Target, 7,8-dihydroneopterin aldolase from Nocardioides zeae: MTDELAVRGIECWAHHGVFPDERREGQRFVVDLVLGLDTAPAAASDDLHDTVDYGSLTMAVKAAVESDPVDLVETVVQRIADVVLLERRVEWVRVTLHKPDAPIPTTFTDVALTIERKRGPR

Starting nanobody, numbered sequentially along the chain: QVQLVETGGGLVQPGGSLKLSCAASGSISSIRAMGWYRQAPGKQRELVATMYGNIPFISEDSVKGRFTISRDNAKNTVYLQMNSLKPEDTAVYYCNARSSGGEIEEYWGQGTQVTVSS

This is the structural model for those sequences.
Amino acid sequence: MTDELAVRGIECWAHHGVFPDERREGQRFVVDLVLGLDTAPAAASDDLHDTVDYGSLTMAVKAAVESDPVDLVETVVQRIADVVLLERRVEWVRVTLHKPDAPIPTTFTDVALTIERKRGPR
Amino acid sequence: QVQLVETGGGLVQPGGSLKLSCAASGSISSIRAMGWYRQAPGKQRELVATMYGNIPFISEDSVKGRFTISRDNAKNTVYLQMNSLKPEDTAVYYCNARSSGGEIEEYWGQGTQVTVSS
């Protein structure tokens, strides 16, 4: 069983999507993260090198979302998970990507995709 | 199977430069990230820089402004240009490749020693 660190509501402006207006104008995306990690070492040492620097991680996720437009939210959310797992202390990540302004011709509140990914053996 | 072949390590004076190279071969179609980690004696292995697709990620604290990561897509090769080297940069540098998918698969090179000493 692992401890959990959450970073919620990372606001991004990006140009992902299949429609020309999405690519040209962009739209808001919001990212929620839950990280699985072991907090005991940092609690014992009070040393930043023994934990995840969630400030730097947040900025890396924002940069990843705002770069290199792709067609599908599935591709974006996988990229986010891959970027988070570059931090070796993170054992697993749950990522929710929100696309609240998706160009759907009806009233709705949100389009959101949640995935979980973990570091494989080795 | 993914094979990683590293070159470019060695002994260099403080202020000098080295360029590390890592070429990937084998079943590389699933690889999404390639880059470099380093491990100094008595320290944990830490990320130096990686390319995720065409997006570079570089450690801000220890290497900002001195190291540059680049990629030659035709050769499936990633490069780490290390400038203004300091004794603190002394470590074994490991090439790392990572897949994408439900579980992240990692592949490591054998490592190349970088020593910065006067």
């Amino acid at each position: 069983m692992t401890d959990e660190l959450a970073v919620r509501g990372i606001e991004c402006w990006a140009h992902h999507g299949v429609f020309p207006d999405e690519r040209r104008e962009g739209q808001r995306f919001v990212v929620d993260l839950v990280l699985g990690l072991d907090t005991a070492p940092a609690a014992a040492s009070d040393d930043l090198h023994d934990t995840v620097d969630y400030g730097s991680l947040t900025m890396a996720v924002k940069a990843a979302v705002e770069s290199d437009p792709v067609d599908l939210v599935e591709t974006v959310v996988q990229r986010i998970a891959d970027v988070v797992l570059l931090e070796r202390r993170v054992e697993w990540v749950r990522v929710t990507l929100h696309k609240p302004d998706a160009p759907i011709p009806t009233t709705f509140t949100d389009v959101a995709l949640t995935i979980e990914r973990k570091r494989g053996p080795r | 199977q993914v094979q990683l072949v590293e070159t470019g390590g060695g002994l260099v004076q403080p202020g000098g430069s080295l360029k590390l190279s890592c070429a990937a071969s084998g079943s590389i179609s699933s690889i999404r990230a390639m880059g470099w980690y380093r491990q100094a004696p008595g320290k944990q292995r830490e990320l130096v820089a990686t390319m995720y697709g065409n997006i570079p990620f570089i450690s801000e604290d220890s290497v900002k402004g001195r190291f540059t990561i680049s990629r030659d897509n035709a050769k499936n090769t990633v490069y780490l240009q290390m400038n203004s080297l300091k004794p603190e940069d002394t470590a074994v540098y490991y090439c790392n490749a990572r897949s994408s998918g439900g579980e992240i698969e990692e592949y490591w090179g054998q490592g190349t020693q970088v020593t910065v000493s006067s």

All structures and binding changes described here were computed predictions, not measurements.

## Mutant 1

Ser99Arg and Ile104Tyr were introduced into the nanobody's CDR3. Ser99 had grazed target Asp82, while Ile104 had rested on target Leu85 and formed backbone hydrogen bonds with Lys118 and Gly120. Predicted engagement of the target waned, and the starting design remained the baseline. No reliable pose emerged; either larger side chain may have crowded the interface.

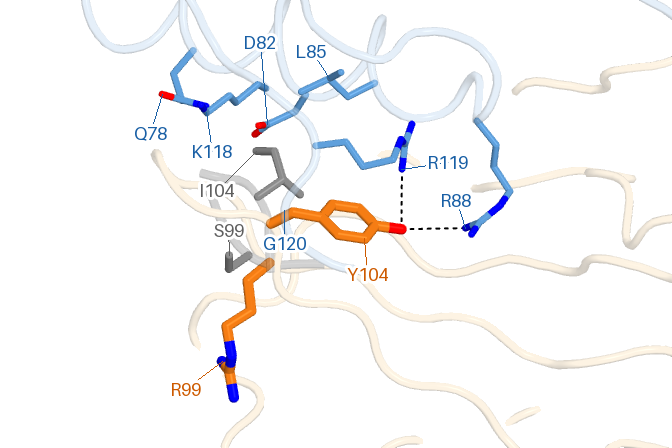
Ile104Tyr and Ser99Arg are shown with old side chains in gray, new ones in orange and target residues, including Asp82, Leu85 and Lys118, in blue. Dashes in these pictures mark polar contacts in a single prediction; only those that persist from model to model count as bonds in the text.

## Mutant 2

Tyr52Arg and Phe57Tyr altered CDR2. Tyr52 had lain against target Arg79 and Asp82, hydrogen-bonding to the latter, and Phe57 against target Ala60 and Val83. The mutant was expected to fall far short of the baseline in binding. It could not be placed with confidence. Repulsion from target Arg79 or a hydroxyl on a nonpolar patch may have contributed.

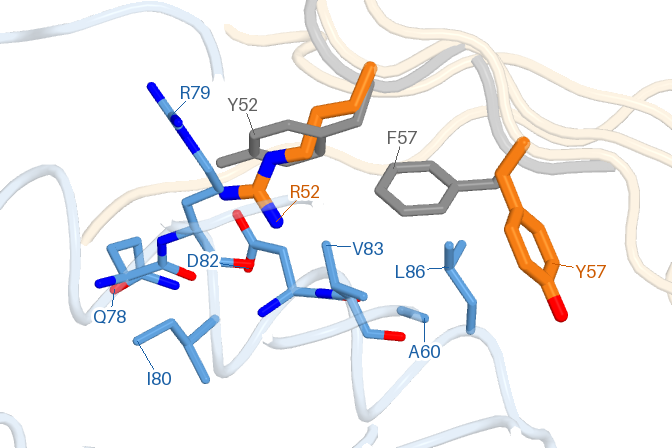
Tyr52Arg and Phe57Tyr are overlaid on the earlier pose, near target Ala60, Arg79, Asp82 and Val83.

## Mutant 3

Gly101Ser replaced a CDR3 glycine whose backbone had hydrogen-bonded to target Gln78 and Arg117. The binding prediction was a large loss. No dependable pose remained, suggesting that the loop needed the small size or backbone freedom of glycine here.

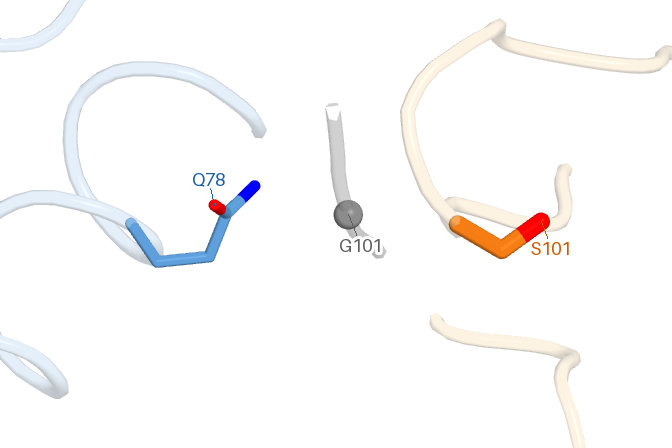
Gly101Ser is shown beside target Gln78.

## Mutant 4

Ile55Leu in CDR2 was paired with Gly101Pro in CDR3. Ile55 had contacted target Ser67, Asp68 and Arg79, and the Gly101 backbone had bonded to target Gln78 and Arg117. With both introduced, modelled affinity fell sharply. The pose was uncertain. Proline, which restricts the backbone and lacks an amide hydrogen, seemed the likelier cause given the serine result.

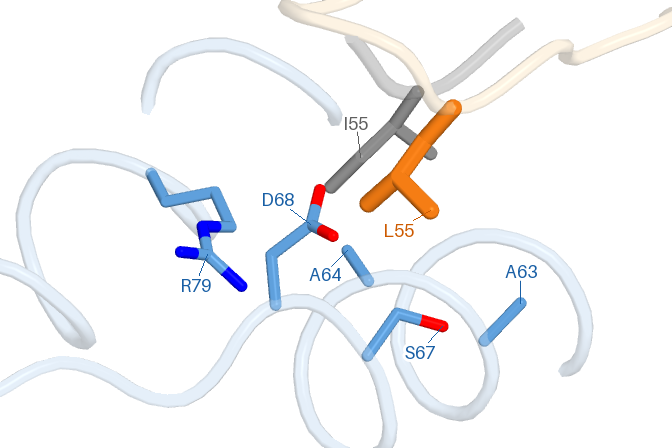
Ile55Leu is shown near target Ser67, Asp68 and Arg79.

## Mutant 5

Ile55Leu was combined with Arg98Gln and Glu103Val in CDR3. Ile55 had touched target Ser67, Asp68 and Arg79. Arg98 had hydrogen-bonded to the target's Leu85 backbone and contacted Leu86, close to the like-charged Arg119, while Glu103 had formed a salt bridge with target Lys118. Predicted engagement intensified, and this mutant became the baseline.

Leu55 now rested on target Ala64 and Ser67, Gln98 hydrogen-bonded to the target's Asp82 backbone, and binder Tyr52 gained contact with target Val83. Val103 only skimmed the target. Relief of charge repulsion may have helped outweigh the lost salt bridge, although no mutation was isolated.

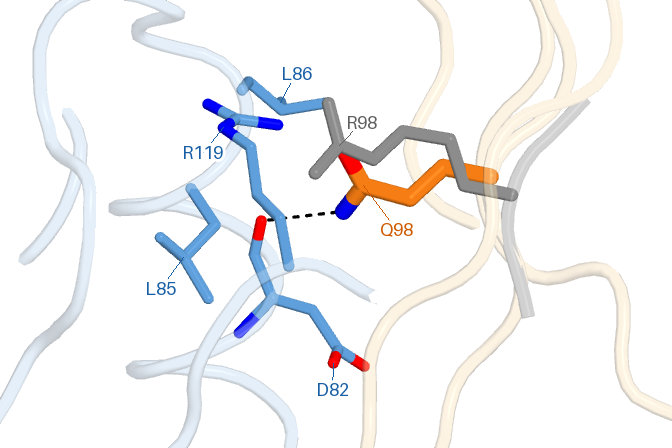
Arg98Gln is shown among target Asp82, Leu85, Leu86 and Arg119.

## Mutant 6

Leu55Asp changed the CDR2 residue that had lain against target Ala64 and Ser67. The mutant was expected to bind less well than the baseline. Asp55 lost that packing and sat near target Asp68, so it probably traded nonpolar contact for repulsion between carboxylates.

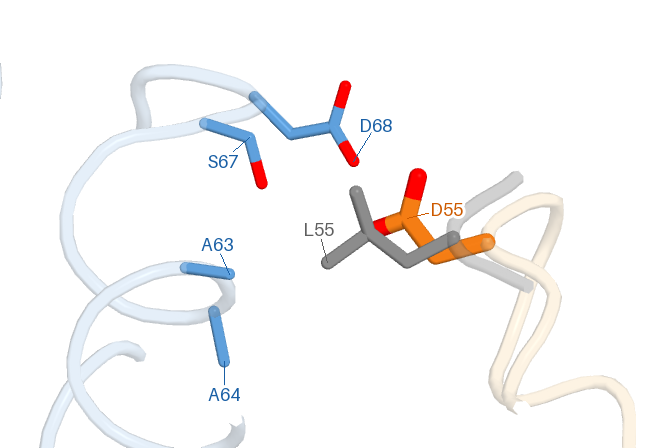
Leu55Asp is shown with target Ala63, Ala64, Ser67 and Asp68.

## Mutant 7

Ala33Ile in CDR1 accompanied Asn54Tyr and Phe57Tyr in CDR2. Ala33 had brushed target Leu86, Asn54 had lacked a steady partner, and Phe57 had contacted target Ala60 and Val83. The computed result was a large loss of binding. No reliable pose was available to explain it. Phe57Tyr had also featured in mutant 2, but added bulk at any of these positions could have interfered.

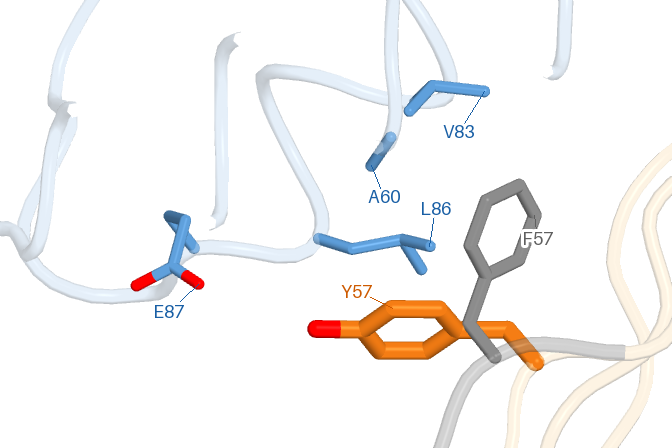
Phe57Tyr is shown with target Ala60, Val83, Leu86 and Glu87.

## Mutant 8

Glu105Tyr replaced a CDR3 residue in marginal contact with target Gly120. With it introduced, predicted affinity rose, and the mutation joined the baseline. Tyr105 packed against Gly120, while binder Phe57 gained packing with target Leu86 and binder Glu106 with target Arg88. Glycine leaves its backbone accessible, and the aromatic ring plausibly covered that surface better than glutamate had.

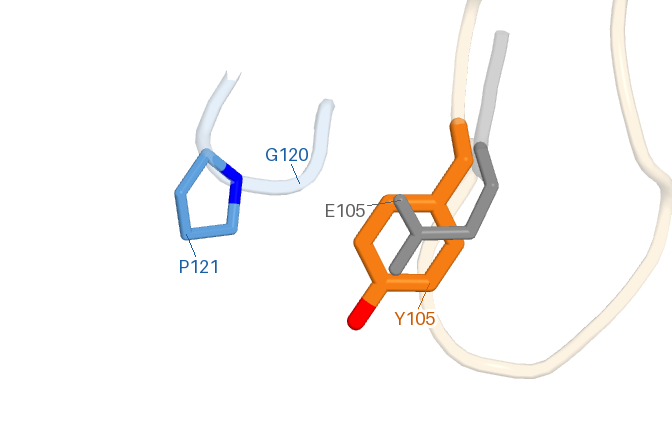
Glu105Tyr is shown beside target Gly120 and Pro121.

## Mutant 9

Pro56Ile in CDR2 was paired with Gly102Pro in CDR3. Pro56 had made no lasting contact, and Gly102 had grazed target Arg117 and Lys118. Modelled engagement strengthened, and both mutations entered the baseline.

Ile56 also lacked a steady partner, Pro102 lightly touched target Gln78, Arg117 and Lys118, and binder Thr50 lost its packing with target Leu86. These contacts did not explain the gain, which may have reflected altered loop shape or flexibility.

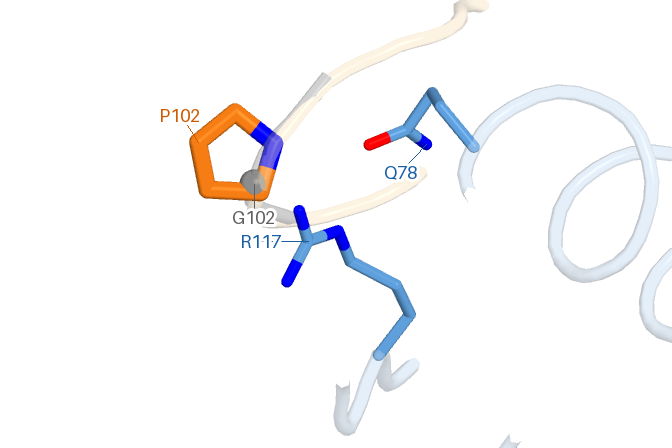
Gly102Pro is shown near target Gln78 and Arg117.

## Mutant 10

Asn54Ser changed a CDR2 residue with no stable target contact. The mutant was expected to roughly equal the baseline in binding and was not retained. Ser54 formed a hydrogen bond with target Asp68, which perhaps only replaced comparable bonds to water.

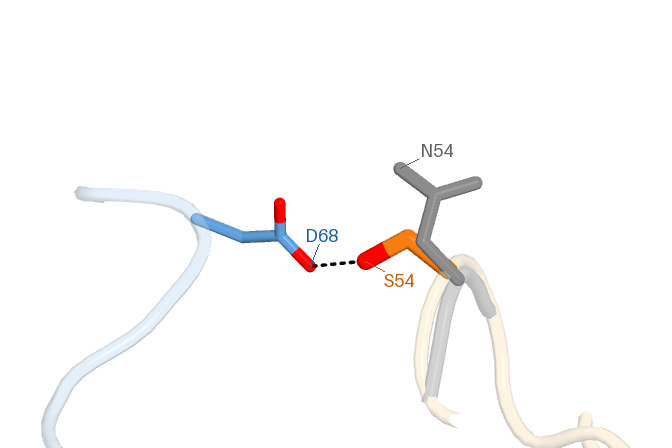
Asn54Ser is shown beside target Asp68.

## Mutant 11

Ser30Asn in CDR1 was combined with Asn54Ser; neither original residue had held a steady contact. The binding prediction was essentially no change, and the baseline stood. Ser54 again hydrogen-bonded to target Asp68, while Asn30 found no partner, consistent with a position outside the interface.

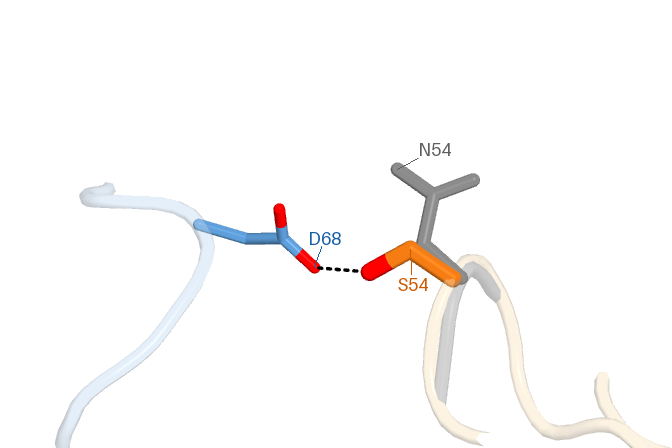
Asn54Ser in this double mutant is shown with target Asp68.

## Mutant 12

Ser100Phe, Ile104Ala and Glu106Leu altered CDR3. Ser100 had hydrogen-bonded to target Asp82, the Ile104 side chain had rested on target Asp82 and Leu85, and Glu106 had formed a salt bridge with target Arg88. With these introduced, computed affinity fell.

Phe100 contacted Asp82 without the hydrogen bond, Ala104 kept only the backbone bonds to target Lys118 and Gly120, and Leu106 lay against target Arg119. Binder Gln98 switched hydrogen-bond partners, and CDR2 packing shifted. The lost polar interactions and the reduced packing at position 104 were all plausible causes.

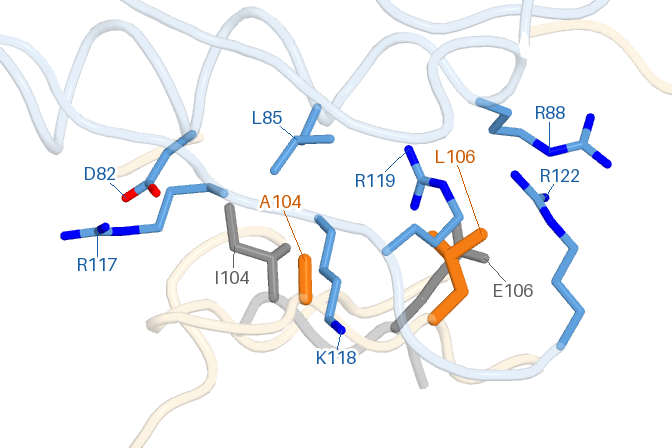
Ile104Ala and Glu106Leu are shown near target Asp82, Leu85, Arg88 and Arg119.

## Mutant 13

Ile31Val shortened a CDR1 side chain that had no persistent target contact. Predicted engagement remained about the same, and the baseline was kept. Val31 likewise made no steady contact, so the missing methyl group probably mattered little.

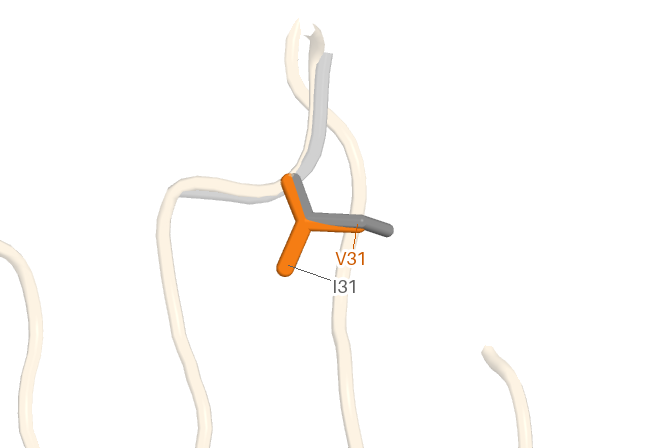
Ile31Val is shown with no target residue close enough to draw.

## Mutant 14

Ile28Thr in CDR1 was paired with Asn54Ser, both at positions without stable contacts. The mutant was expected to bind about as well as the baseline and was not adopted. Thr28 gained no partner, and the bond from Ser54 to target Asp68 recurred without evident benefit.

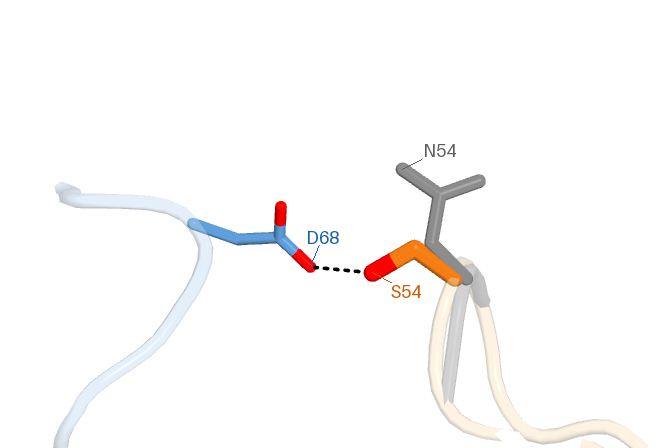
Asn54Ser is shown next to target Asp68.

## Mutant 15

Thr50Val and Tyr52Asn in CDR2 accompanied Gly101Ala in CDR3. Thr50 had brushed target Leu86, Tyr52 had spanned target Arg79, Asp82 and Val83, and the Gly101 backbone had bonded to target Gln78. The prediction was a large loss of binding. The complex could not be modelled confidently. Removal of the aromatic ring and another replacement of Gly101 were both credible explanations.

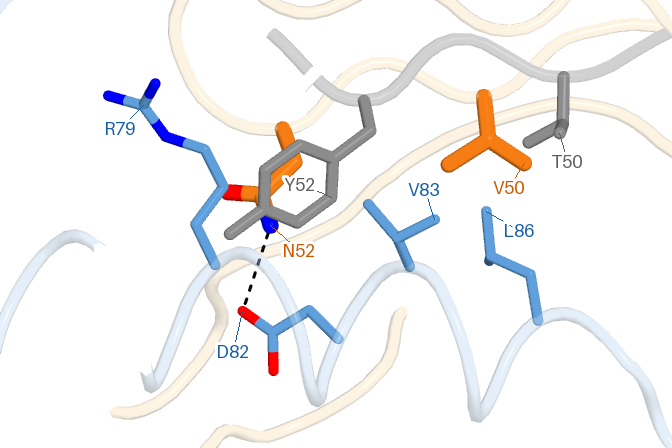
Tyr52Asn and Thr50Val are shown with target Arg79, Asp82, Val83 and Leu86.

## Mutant 16

Ser99Met, Ile104Leu and Glu106Lys were made in CDR3. Ser99 had skimmed target Asp82, Ile104 had packed against target Asp82 and Leu85, and Glu106 had paired with target Arg88. With these introduced, predicted affinity fell steeply.

Met99 had no steady contact, while Leu104 kept the backbone bonds and touched target Leu85 and Arg117. Lys106 lost the salt bridge and lay against the like-charged target Arg119. New contacts from binder Tyr37, Arg45 and Thr50 did not compensate. The charge reversal was a likely contributor, though it was not tested alone.

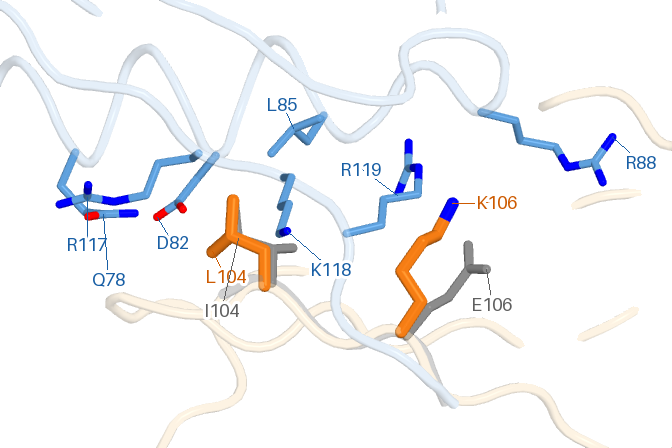
Ile104Leu and Glu106Lys are shown near target Leu85, Arg88, Arg117 and Arg119.

## Mutant 17

Leu55Val in CDR2 was combined with Gln98Glu and Ser100Asn in CDR3. Leu55 had rested on target Ala63 and Ala64, and both Gln98 and Ser100 had hydrogen-bonded to target Asp82, the former to its backbone. The mutant was expected to bind far more weakly than the baseline.

Val55 merely grazed target Arg79, Glu98 brushed target Arg88, and Asn100 had no steady partner. Binder Tyr52 lost its hydrogen bond and much of its packing, while binder Arg32 formed a salt bridge with target Asp82. This suggested a shifted pose, perhaps driven partly by placing a carboxylate near Asp82.

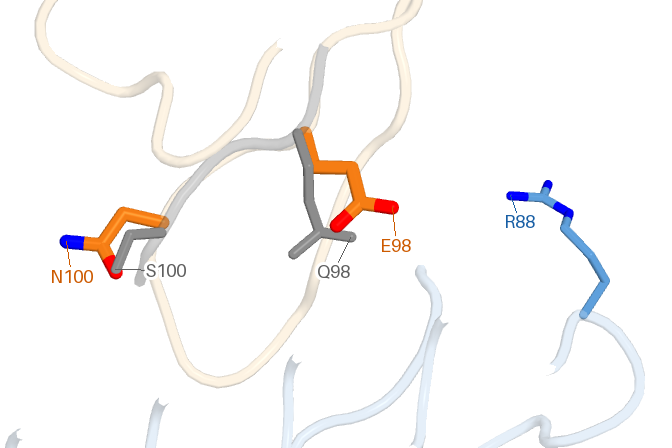
Gln98Glu and Ser100Asn are shown with target Arg88, with the old binder overlaid on the new pose.

## Best design and target preferences

The best design was mutant 9, which carried Ile55Leu, Pro56Ile, Arg98Gln, Gly102Pro, Glu103Val and Glu105Tyr. It was predicted to bind far better than the starting nanobody, with a confidently modelled interface.

Final sequence: QVQLVETGGGLVQPGGSLKLSCAASGSISSIRAMGWYRQAPGKQRELVATMYGNLIFISEDSVKGRFTISRDNAKNTVYLQMNSLKPEDTAVYYCNAQSSGPVIYEYWGQGTQVTVSS

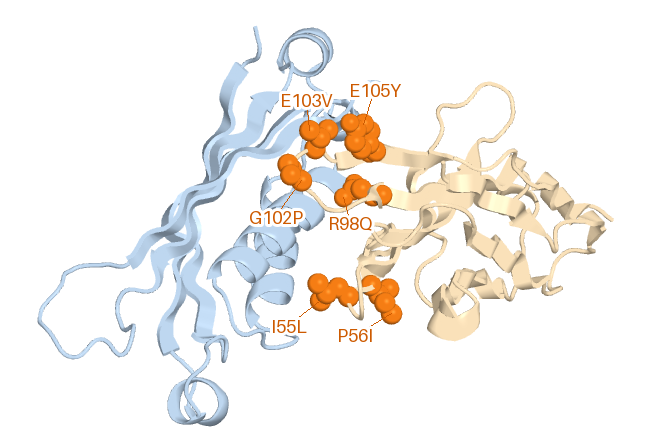
The final complex is shown with the target in pale blue, the binder in pale orange and side chains that differ from the start as orange spheres.

The predictions favored a binder that covered the target's helical surface with aromatic and nonpolar side chains: Tyr52 over target Arg79, Asp82 and Val83, Leu55 on target Ala63 and Ala64, and Phe57 on target Ala60 and Leu86. Neutral hydrogen-bonding groups from binder Tyr52, Gln98 and Ser100 surrounded target Asp82.

In CDR3, they favored glycine at 101, isoleucine at 104 with its backbone paired to target Lys118 and Gly120, tyrosine at 105, and glutamate at 106 opposite target Arg88, which framework Tyr37 and Trp108 also contacted. Mutations at binder positions 28, 30 and 31, and serine at 54, made little apparent difference.

The clearest changes to avoid in the binder were replacing Gly101 and placing aspartate at 55. On the weaker evidence of combined mutations, the predictions also disfavored losing the ring at 52, adding a hydroxyl at 57, enlarging 99 or 100, replacing Ile104, placing a charge at 98, and removing or reversing the negative charge at 106.